# A nanobody against Ribonuclease VapC

The target was Ribonuclease VapC from Haladaptatus sp. R4.

Target sequence: MYGKALANSKARDSEKPTKNSAKNLTRISKRDRMNCLDSSFLIDYLEGDDGAQAWLDDREDTMLATTTVALYETYRGVLWSHSPMTMDDVFDTFDWATVLDFDETAARESAQIQRELRENGTPVGTPDVMIGAIVRSIGGTVVTRDSDFDYIRGVDVENY

Starting nanobody, numbered sequentially along the chain: QVQLQESGGGLVQAGDSLRLSCAASGRTSRTNVMGWFRQAPGKEREFVAGIKLRSGSTHYADFVKGRFTISRDNVKNTVYLQMNSLKPEDTAVYYCAAARTFLDIGLEKFYDYWGQGTQVTVSS

Folding the sequences together gives this model.
Amino acid sequence: MYGKALANSKARDSEKPTKNSAKNLTRISKRDRMNCLDSSFLIDYLEGDDGAQAWLDDREDTMLATTTVALYETYRGVLWSHSPMTMDDVFDTFDWATVLDFDETAARESAQIQRELRENGTPVGTPDVMIGAIVRSIGGTVVTRDSDFDYIRGVDVENY
Amino acid sequence: QVQLQESGGGLVQAGDSLRLSCAASGRTSRTNVMGWFRQAPGKEREFVAGIKLRSGSTHYADFVKGRFTISRDNVKNTVYLQMNSLKPEDTAVYYCAAARTFLDIGLEKFYDYWGQGTQVTVSS
């Protein structure tokens, strides 16, 4: 219904930093693809993981996003821990990233991905399907440590 | 990379006040916490105070007991430590530090960038 809303957002991502890690470079520069951080990345970064922090340090000028689904999982993880970190701390840590909503287009895409996964016998957890759907909808790359995204057709995957 | 430069240290008498400054420069946009640590001769470095840069929330070590106040000037990218009612046991090298994560602002392993330190000496 409103799939164009993400493409029509105010270009909050006006900076165009570039990095050269991509799985599909045929006619689209990897500089133009949105790198979307999944919940595993967000949690690792918050916990001081060297790999996640180094990955981000290398990408000063890259357009970076996350999703409301990944944020939800991260907020839930923080609330279940005994850490003094708050949900506002999580949001403030990533306020430089574009936040992509789970909208009606993503809901349709999620249903399609689930059918594809069932047909292939390769189940993937619902939050990862929802994140994959958002990323697939915009032709982006998911940044993750989770190999389950490899089963989602049409989504580029970058590990850290 | 973030560079931190402390200033304002010196020699004072017990009961005096002193204000330390820490100016941050470089790539500061992903820095979320700044704090002060101190190291007395022969002792391990210990947390003094920290501030969340966006919210202004502060955290203090128990030994501070309201004597020290941390604050920030967002325009100057500078953090201050106002130290009042100084005691000889406050004598130490004071280090400014900055962190990208909020995981535990009292724990030095989560601070990514460190200044060179400034000496504070409190004589009786």

Every structure and every effect on binding described here was predicted by computer, and none was measured.

## CDR1 and CDR2

Let's begin with trial 1. The N32A+R54F mutations were predicted to compromise affinity severely. In the starting design, N32 of CDR1 had only brushed the target's D92 and T93, while R54 of CDR2 lay against the target's D92 and formed a salt bridge with its D95. The variant could not be placed reliably on the target. Phenylalanine has no charge to offer an aspartate, so the missing salt bridge was a natural suspect, but the two mutations came together and the blame could not be divided.

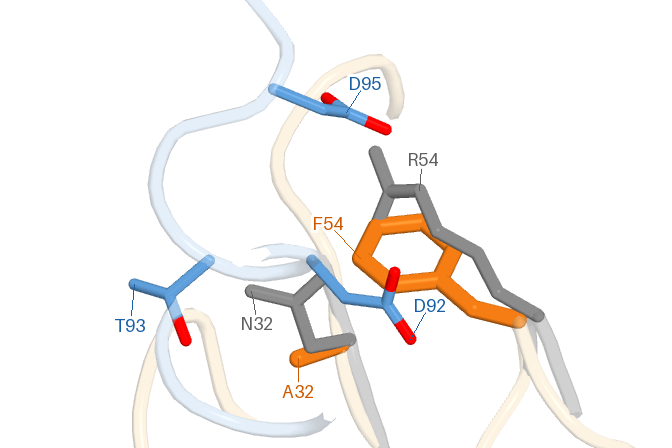
N32A+R54F is laid onto the earlier pose beside target D92, T93 and D95, with old side chains in gray, new ones in orange and target residues in blue. Only one of the repeated predictions is pictured each time, with dashes for its possible hydrogen bonds; the discussion ignores those that don't recur across predictions.

Applied to the incumbent, the best design so far, R30Y favored binding in the prediction for trial 2. This CDR1 arginine had rested on the target's L56 and W96, and the tyrosine took over the same partners. Why would that help? A leucine and a tryptophan make a greasy surface, which probably suited an aromatic ring better than a charged, flexible chain. Elsewhere, the binder's R54 settled against target D95, and its T101 lost a hydrogen bond to the backbone of target L46. The Y30 design became the incumbent.

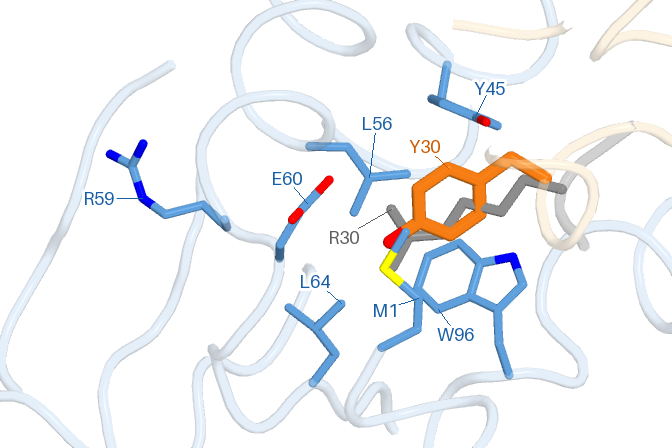
R30Y is shown with target residues including L56 and W96.

In trial 3, following S55P, the nanobody was expected to bind much more weakly. S55 in CDR2 had made only glancing contact with the target's D92, yet with proline there, no dependable binding pose emerged. So slight a contact hardly explained the result. Proline restricts the backbone and removes its amide hydrogen, so it may have distorted the loop next to the binder's R54. The serine stayed.

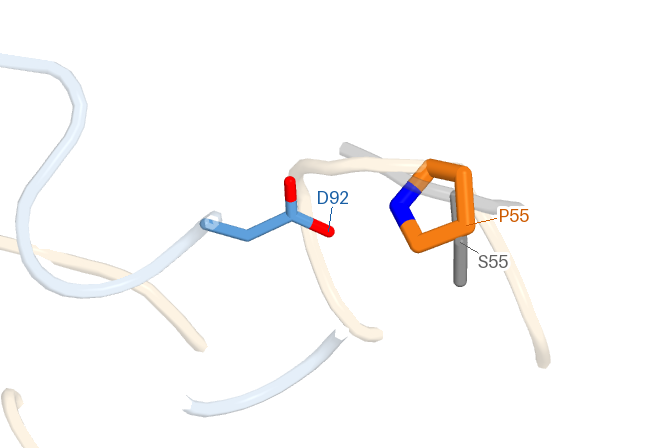
S55P is shown near target D92.

## CDR3 and its neighbors at the target's helices

Trial 4 brought the S29R+T101S mutations, which were predicted to leave affinity about where it was. In CDR1, S29 had grazed the target's W96, and the longer arginine merely grazed L64 as well. In CDR3, T101 had leaned on the target's L46, whereas serine hydrogen-bonded to that residue's backbone. The binder's R100 also gained contact with target Y45, and its F102 with target T93. Notice that these added contacts brought no clear advantage, and the incumbent was unchanged.

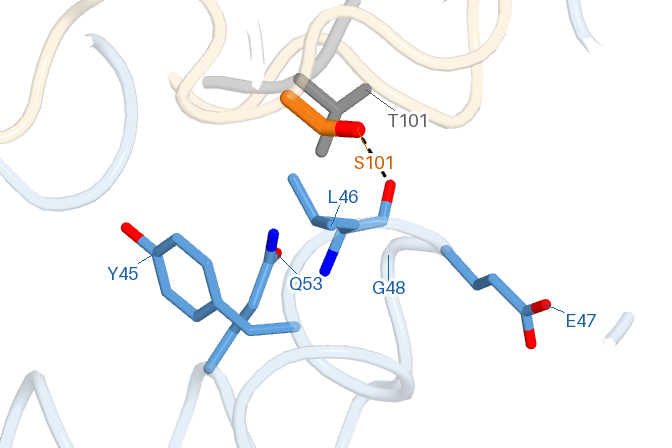
T101S is shown beside target Y45, L46, E47, G48 and Q53.

Applied to the incumbent in trial 5, R100I strongly disfavored predicted binding. R100 in CDR3 had lain along the target's Q53 and made a salt bridge with D57, both helical residues. With isoleucine, the complex had no trustworthy arrangement. A short, branched hydrocarbon offers neither the reach nor the charge of arginine, which suggested that the link to the aspartate helped hold the nanobody in place.

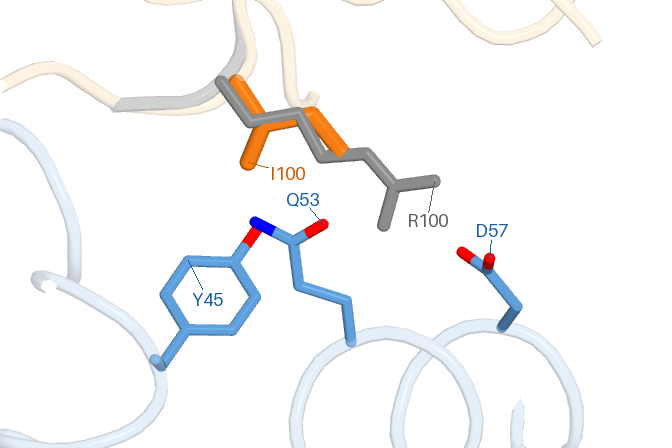
R100I is laid onto the earlier pose, with target Y45, Q53 and D57.

Following Y30H+T101N in trial 6, the nanobody was modelled as binding more weakly. Histidine at binder position 30 still sat on the target's L56 and W96, though with a smaller, more polar ring. Asparagine at 101 gave up the threonine's close contact with target L46 and only skimmed L46, G48 and Q53. The binder's R54 also eased away from target D95. Both mutations put more polar groups next to hydrophobic residues, so either could have been responsible, and neither was kept.

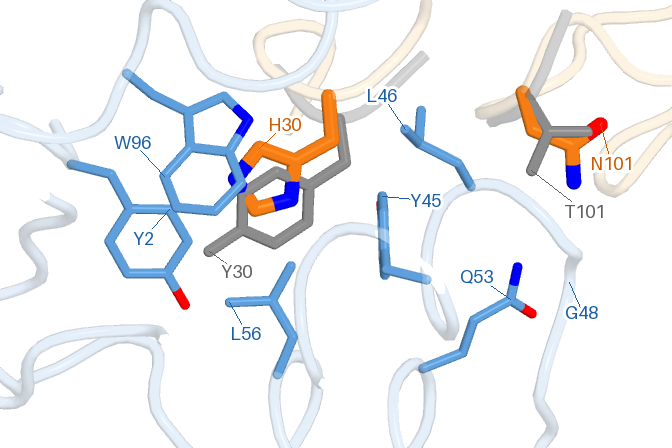
Y30H+T101N is shown with target residues including L46, Q53, L56 and W96.

In trial 7, the R100T mutation was predicted to compromise affinity heavily. Once again the binder gave up the arginine that met the target's Q53 and D57, and once again it could not be positioned with any certainty. Threonine can form hydrogen bonds, which isoleucine cannot, but it is short and uncharged. Polarity alone was apparently no substitute for a positive charge that reached the aspartate.

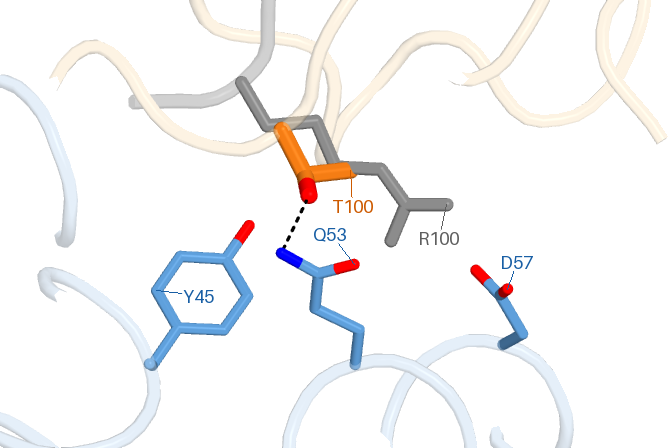
R100T is shown with target Y45, Q53 and D57.

Applied to the incumbent in trial 8, R54K+T101L was computed to favor binding. Lysine at 54 in CDR2 did everything the arginine had been doing: it hydrogen-bonded to the backbone of target D92, lay against D92 and D95, and kept the salt bridge to D95. In CDR3, position 101 went from a threonine touching target L46 to a leucine resting on target Y45, a reasonable match of hydrocarbon and aromatic ring.

There were costs, as the binder's R100, F102 and L103 lost close contact with the target's Q53, M85 and E47, respectively. The leucine's new contact was a tempting explanation for the net gain, but neither mutation was tested alone. Both were carried forward.

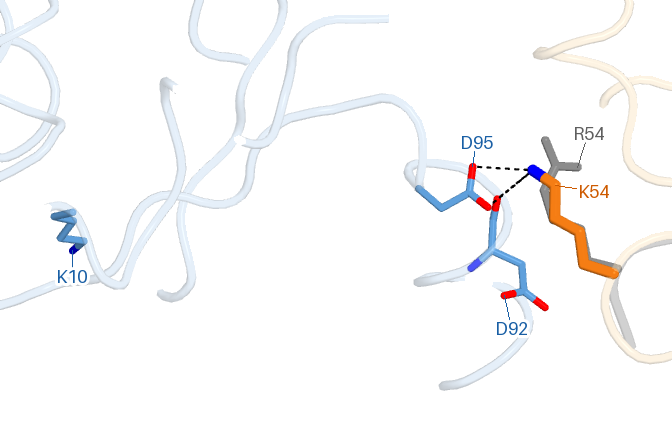
R54K is shown with target K10, D92 and D95.

## CDR3 along target residues 45 to 48 and 85 to 93

Following L103R in trial 9, the nanobody was predicted to bind more strongly. By now L103 in CDR3 had been doing little beyond brushing the target's L46. Arginine made a hydrogen bond to the backbone of target E47, and do note that the partner was the backbone, with no salt bridge to the glutamate itself. Nearby, the binder's R100 gained a hydrogen bond to target Y45, and F102 settled against target D92 and T93. A long hydrogen-bond donor seemed to secure the loop better than an underused leucine, and R103 joined the incumbent.

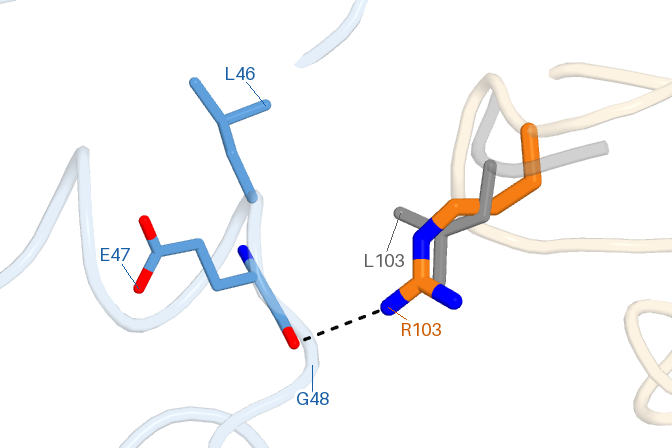
L103R is shown beside target L46, E47 and G48.

Trial 10 was the R103K mutation, and it was expected to spare affinity. Lysine made the same hydrogen bond to the backbone of the target's E47. The inference was that this position needed a long, positively charged donor, and that either residue would serve. With no clear gain, the incumbent kept its arginine.

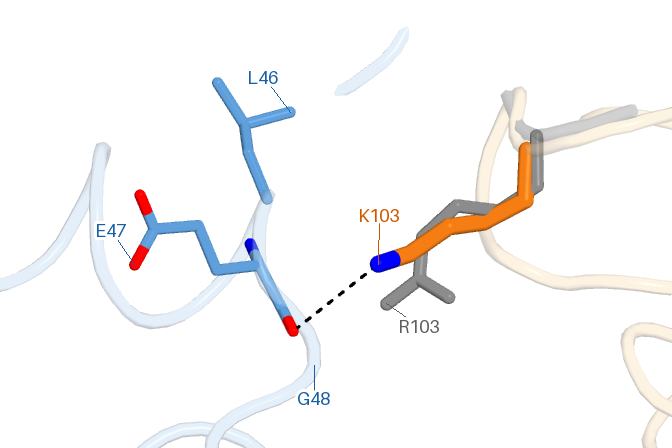
R103K is shown beside target L46, E47 and G48.

Applied to the incumbent in trial 11, F102L disfavored binding in the model. The CDR3 phenylalanine had spread across the target's M85, D89, D92 and T93. Leucine held on to D89 alone, and the binder's neighboring L101 lost its contact with target L46. Even acidic and polar residues have carbon atoms for a ring to lie on, and leucine was probably too small to cover this stretch. F102 was retained.

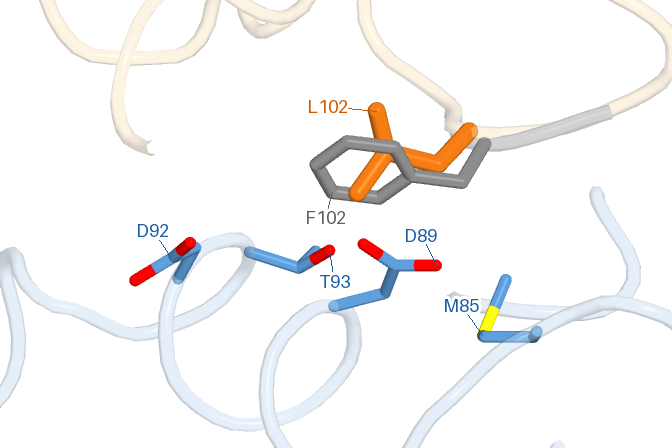
F102L is shown with target M85, D89, D92 and T93.

Following N32E+L101W in trial 12, predicted binding was far weaker. The binder's N32 had been at the fringe of target D92 and T93, and its L101 had been nestled against target Y45 and L46. The variant found no convincing pose. Glutamate would bring a negative charge close to an aspartate, and tryptophan might be too bulky for the leucine's space. Either was plausible, and this pair could not distinguish them.

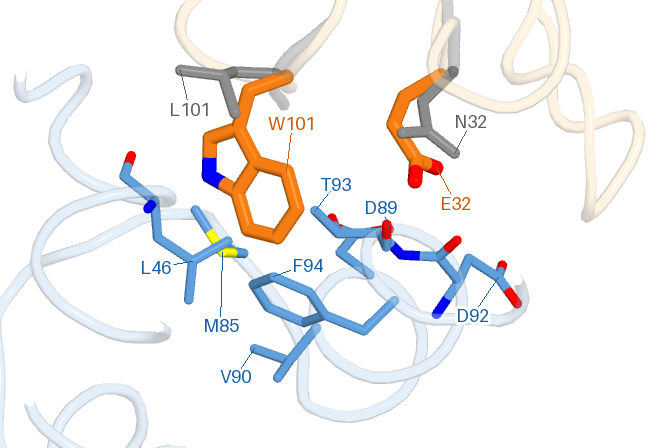
N32E+L101W is laid onto the earlier pose, with target residues including L46, D89, D92 and T93.

In trial 13, the N32V mutation boosted predicted affinity. Here the contacts offered little explanation, because valine in CDR1 touched the target's D92 and T93 as lightly as asparagine had. The binder's R103 gained a hydrogen bond to the backbone of target L46, while R100 lost one to target Q53 and F102 drew away from target T93. Perhaps the compact, branched side chain helped support the binding loops. V32 became part of the incumbent.

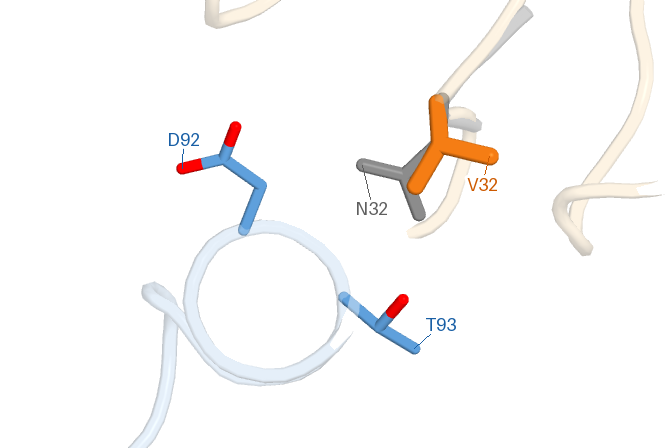
N32V is shown near target D92 and T93.

Trial 14 returned to F102L. Applied to the new incumbent, it was predicted to disfavor binding sharply. The phenylalanine had been lying on the target's D89 and D92, whereas leucine only grazed M85. The binder's K54 also lost its hydrogen bond to the backbone of target D92. V32 moved against target T93 and R100 regained its hydrogen bond to target Q53, but these did not compensate. The same mutation had now cost predicted affinity in two backgrounds, and more in this one.

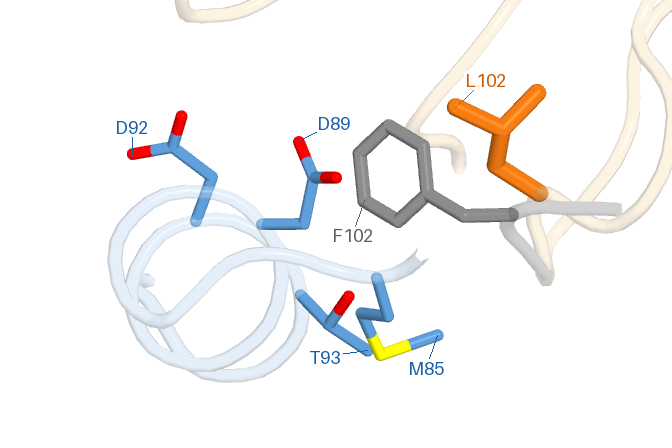
F102L is shown in the V32 design, with target M85, D89, D92 and T93.

Following F102G in trial 15, the nanobody was computed to bind far more weakly. With the ring gone from the target's D89 and D92, the glycine made a backbone hydrogen bond to target T93, and the whole pose shifted. The binder's Y30 picked up target L64 and a hydrogen bond to the backbone of R59, and V32 met target T93. But K54 lost both its close contact and its hydrogen bond with target D92, and R27 no longer rested on target D57. Taken with the leucine trials, this suggested that the ring helped seat the rest of the interface.

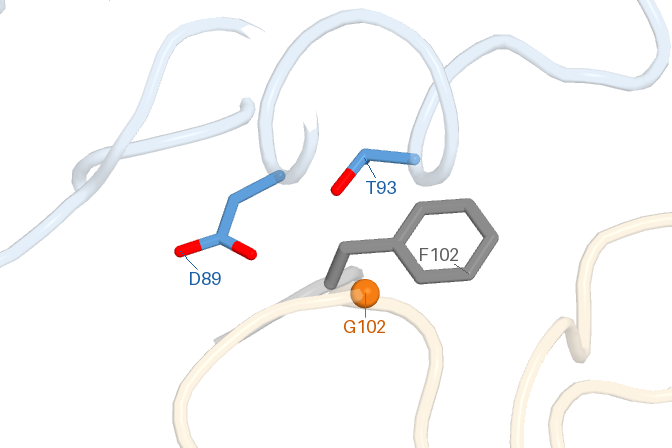
F102G is shown with target D89 and T93, with the old binder laid onto the new pose.

## Around the target's acidic residues

In trial 16, the R27L mutation was predicted to compromise affinity badly. R27 in CDR1 had lain against the target's D57 and E60, hydrogen-bonding to the backbone of the former and making a salt bridge with the latter. Leucine kept no consistent contact with the target. The binder's Y30 moved against target E60, while R103 lost its hydrogen bond to the backbone of target L46. A hydrocarbon side chain evidently had little to offer this acidic patch, so R27 stayed.

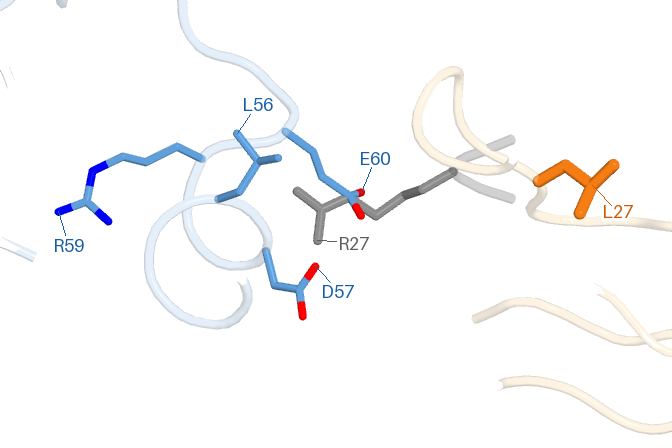
R27L is shown with target L56, D57, R59 and E60.

Applied to the incumbent in trial 17, K52R+L101F strongly disfavored modelled binding. Arginine at 52 in CDR2 preserved the lysine's salt bridge to the target's D89. Phenylalanine at 101, however, left the leucine's place on target Y45 and merely skimmed L46 and Q53. The binder's K54 lost its hydrogen bond to the backbone of target D92 and its close fit against D95. The ring may have fitted poorly, or the larger arginine may have disturbed CDR2, and the pairing left that open.

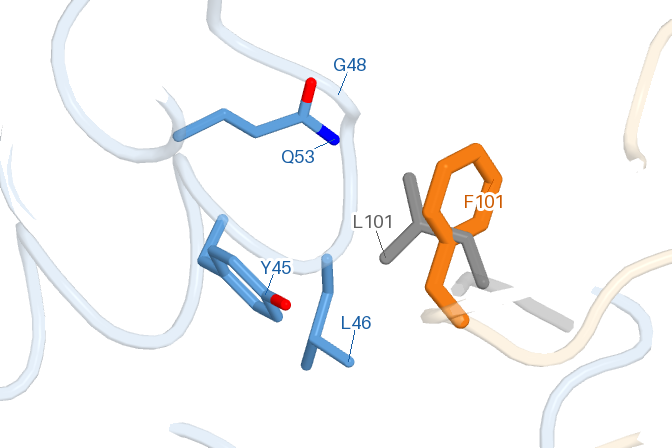
L101F is shown beside target Y45, L46, G48 and Q53.

Following R100Y in trial 18, the nanobody was expected to bind much more weakly. The binder's arginine had been hydrogen-bonding to the target's Y45 as well as bridging to D57. With tyrosine, no reliable pose was found. Aliphatic, small polar and aromatic replacements had now all fared very poorly here, and what they had in common was the absence of a positive charge.

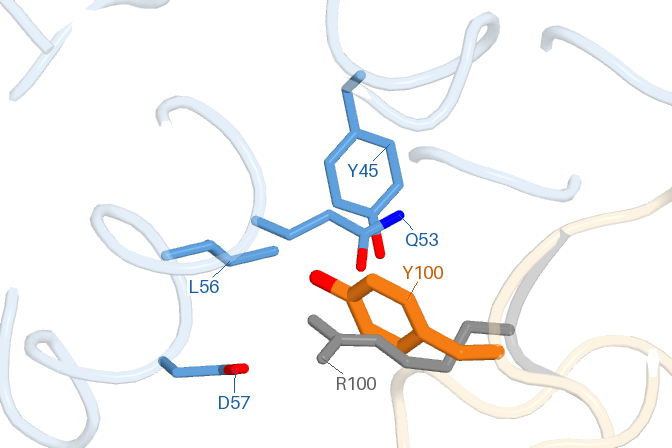
R100Y is laid onto the earlier pose, with target Y45, Q53, L56 and D57.

## The interface as a whole

The best design overall was the one from trial 13, carrying R30Y+N32V+R54K+T101L+L103R. It was predicted to bind far better than the starting nanobody, and its interface was modelled with confidence.

Its sequence was: QVQLQESGGGLVQAGDSLRLSCAASGRTSYTVVMGWFRQAPGKEREFVAGIKLKSGSTHYADFVKGRFTISRDNVKNTVYLQMNSLKPEDTAVYYCAAARLFRDIGLEKFYDYWGQGTQVTVSS

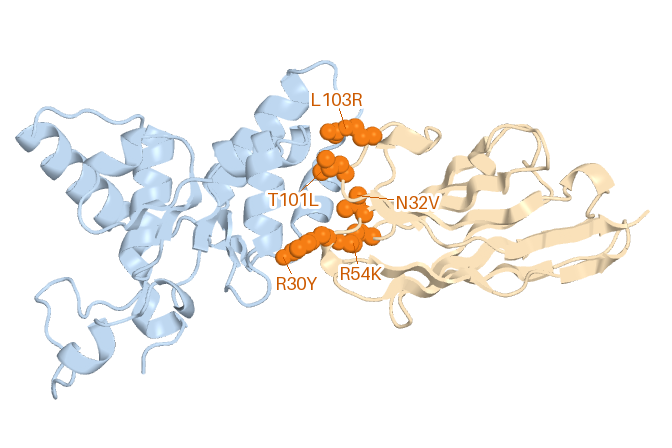
The whole final complex is shown with the target in pale blue, the binder in pale orange and the side chains that differ from the start as orange spheres.

So what did this target want? The predictions favored positive charges facing its acidic residues: the binder's R27 at target E60, K52 at D89, K54 at D95 and R100 at D57. The evidence was strongest for 27 and 100, where single mutations removed the charge, while the charge at 52 was never removed. At binder position 103, either arginine or lysine could donate a hydrogen bond to the backbone of target E47.

Among those charges, the predictions favored well-fitted rings, with the binder's Y30 on target L56 and W96 and its F102 across target D89 and D92. Valine was preferred to asparagine at binder position 32, and leucine at 101 sat on target Y45, although its benefit was never isolated.

What they argued against was a neutral residue at binder position 27 or 100, a smaller side chain at 102, and proline at 55. Large aromatics at 101, phenylalanine at 54, and alanine or glutamate at 32 also deserved caution, though each appeared only alongside another mutation.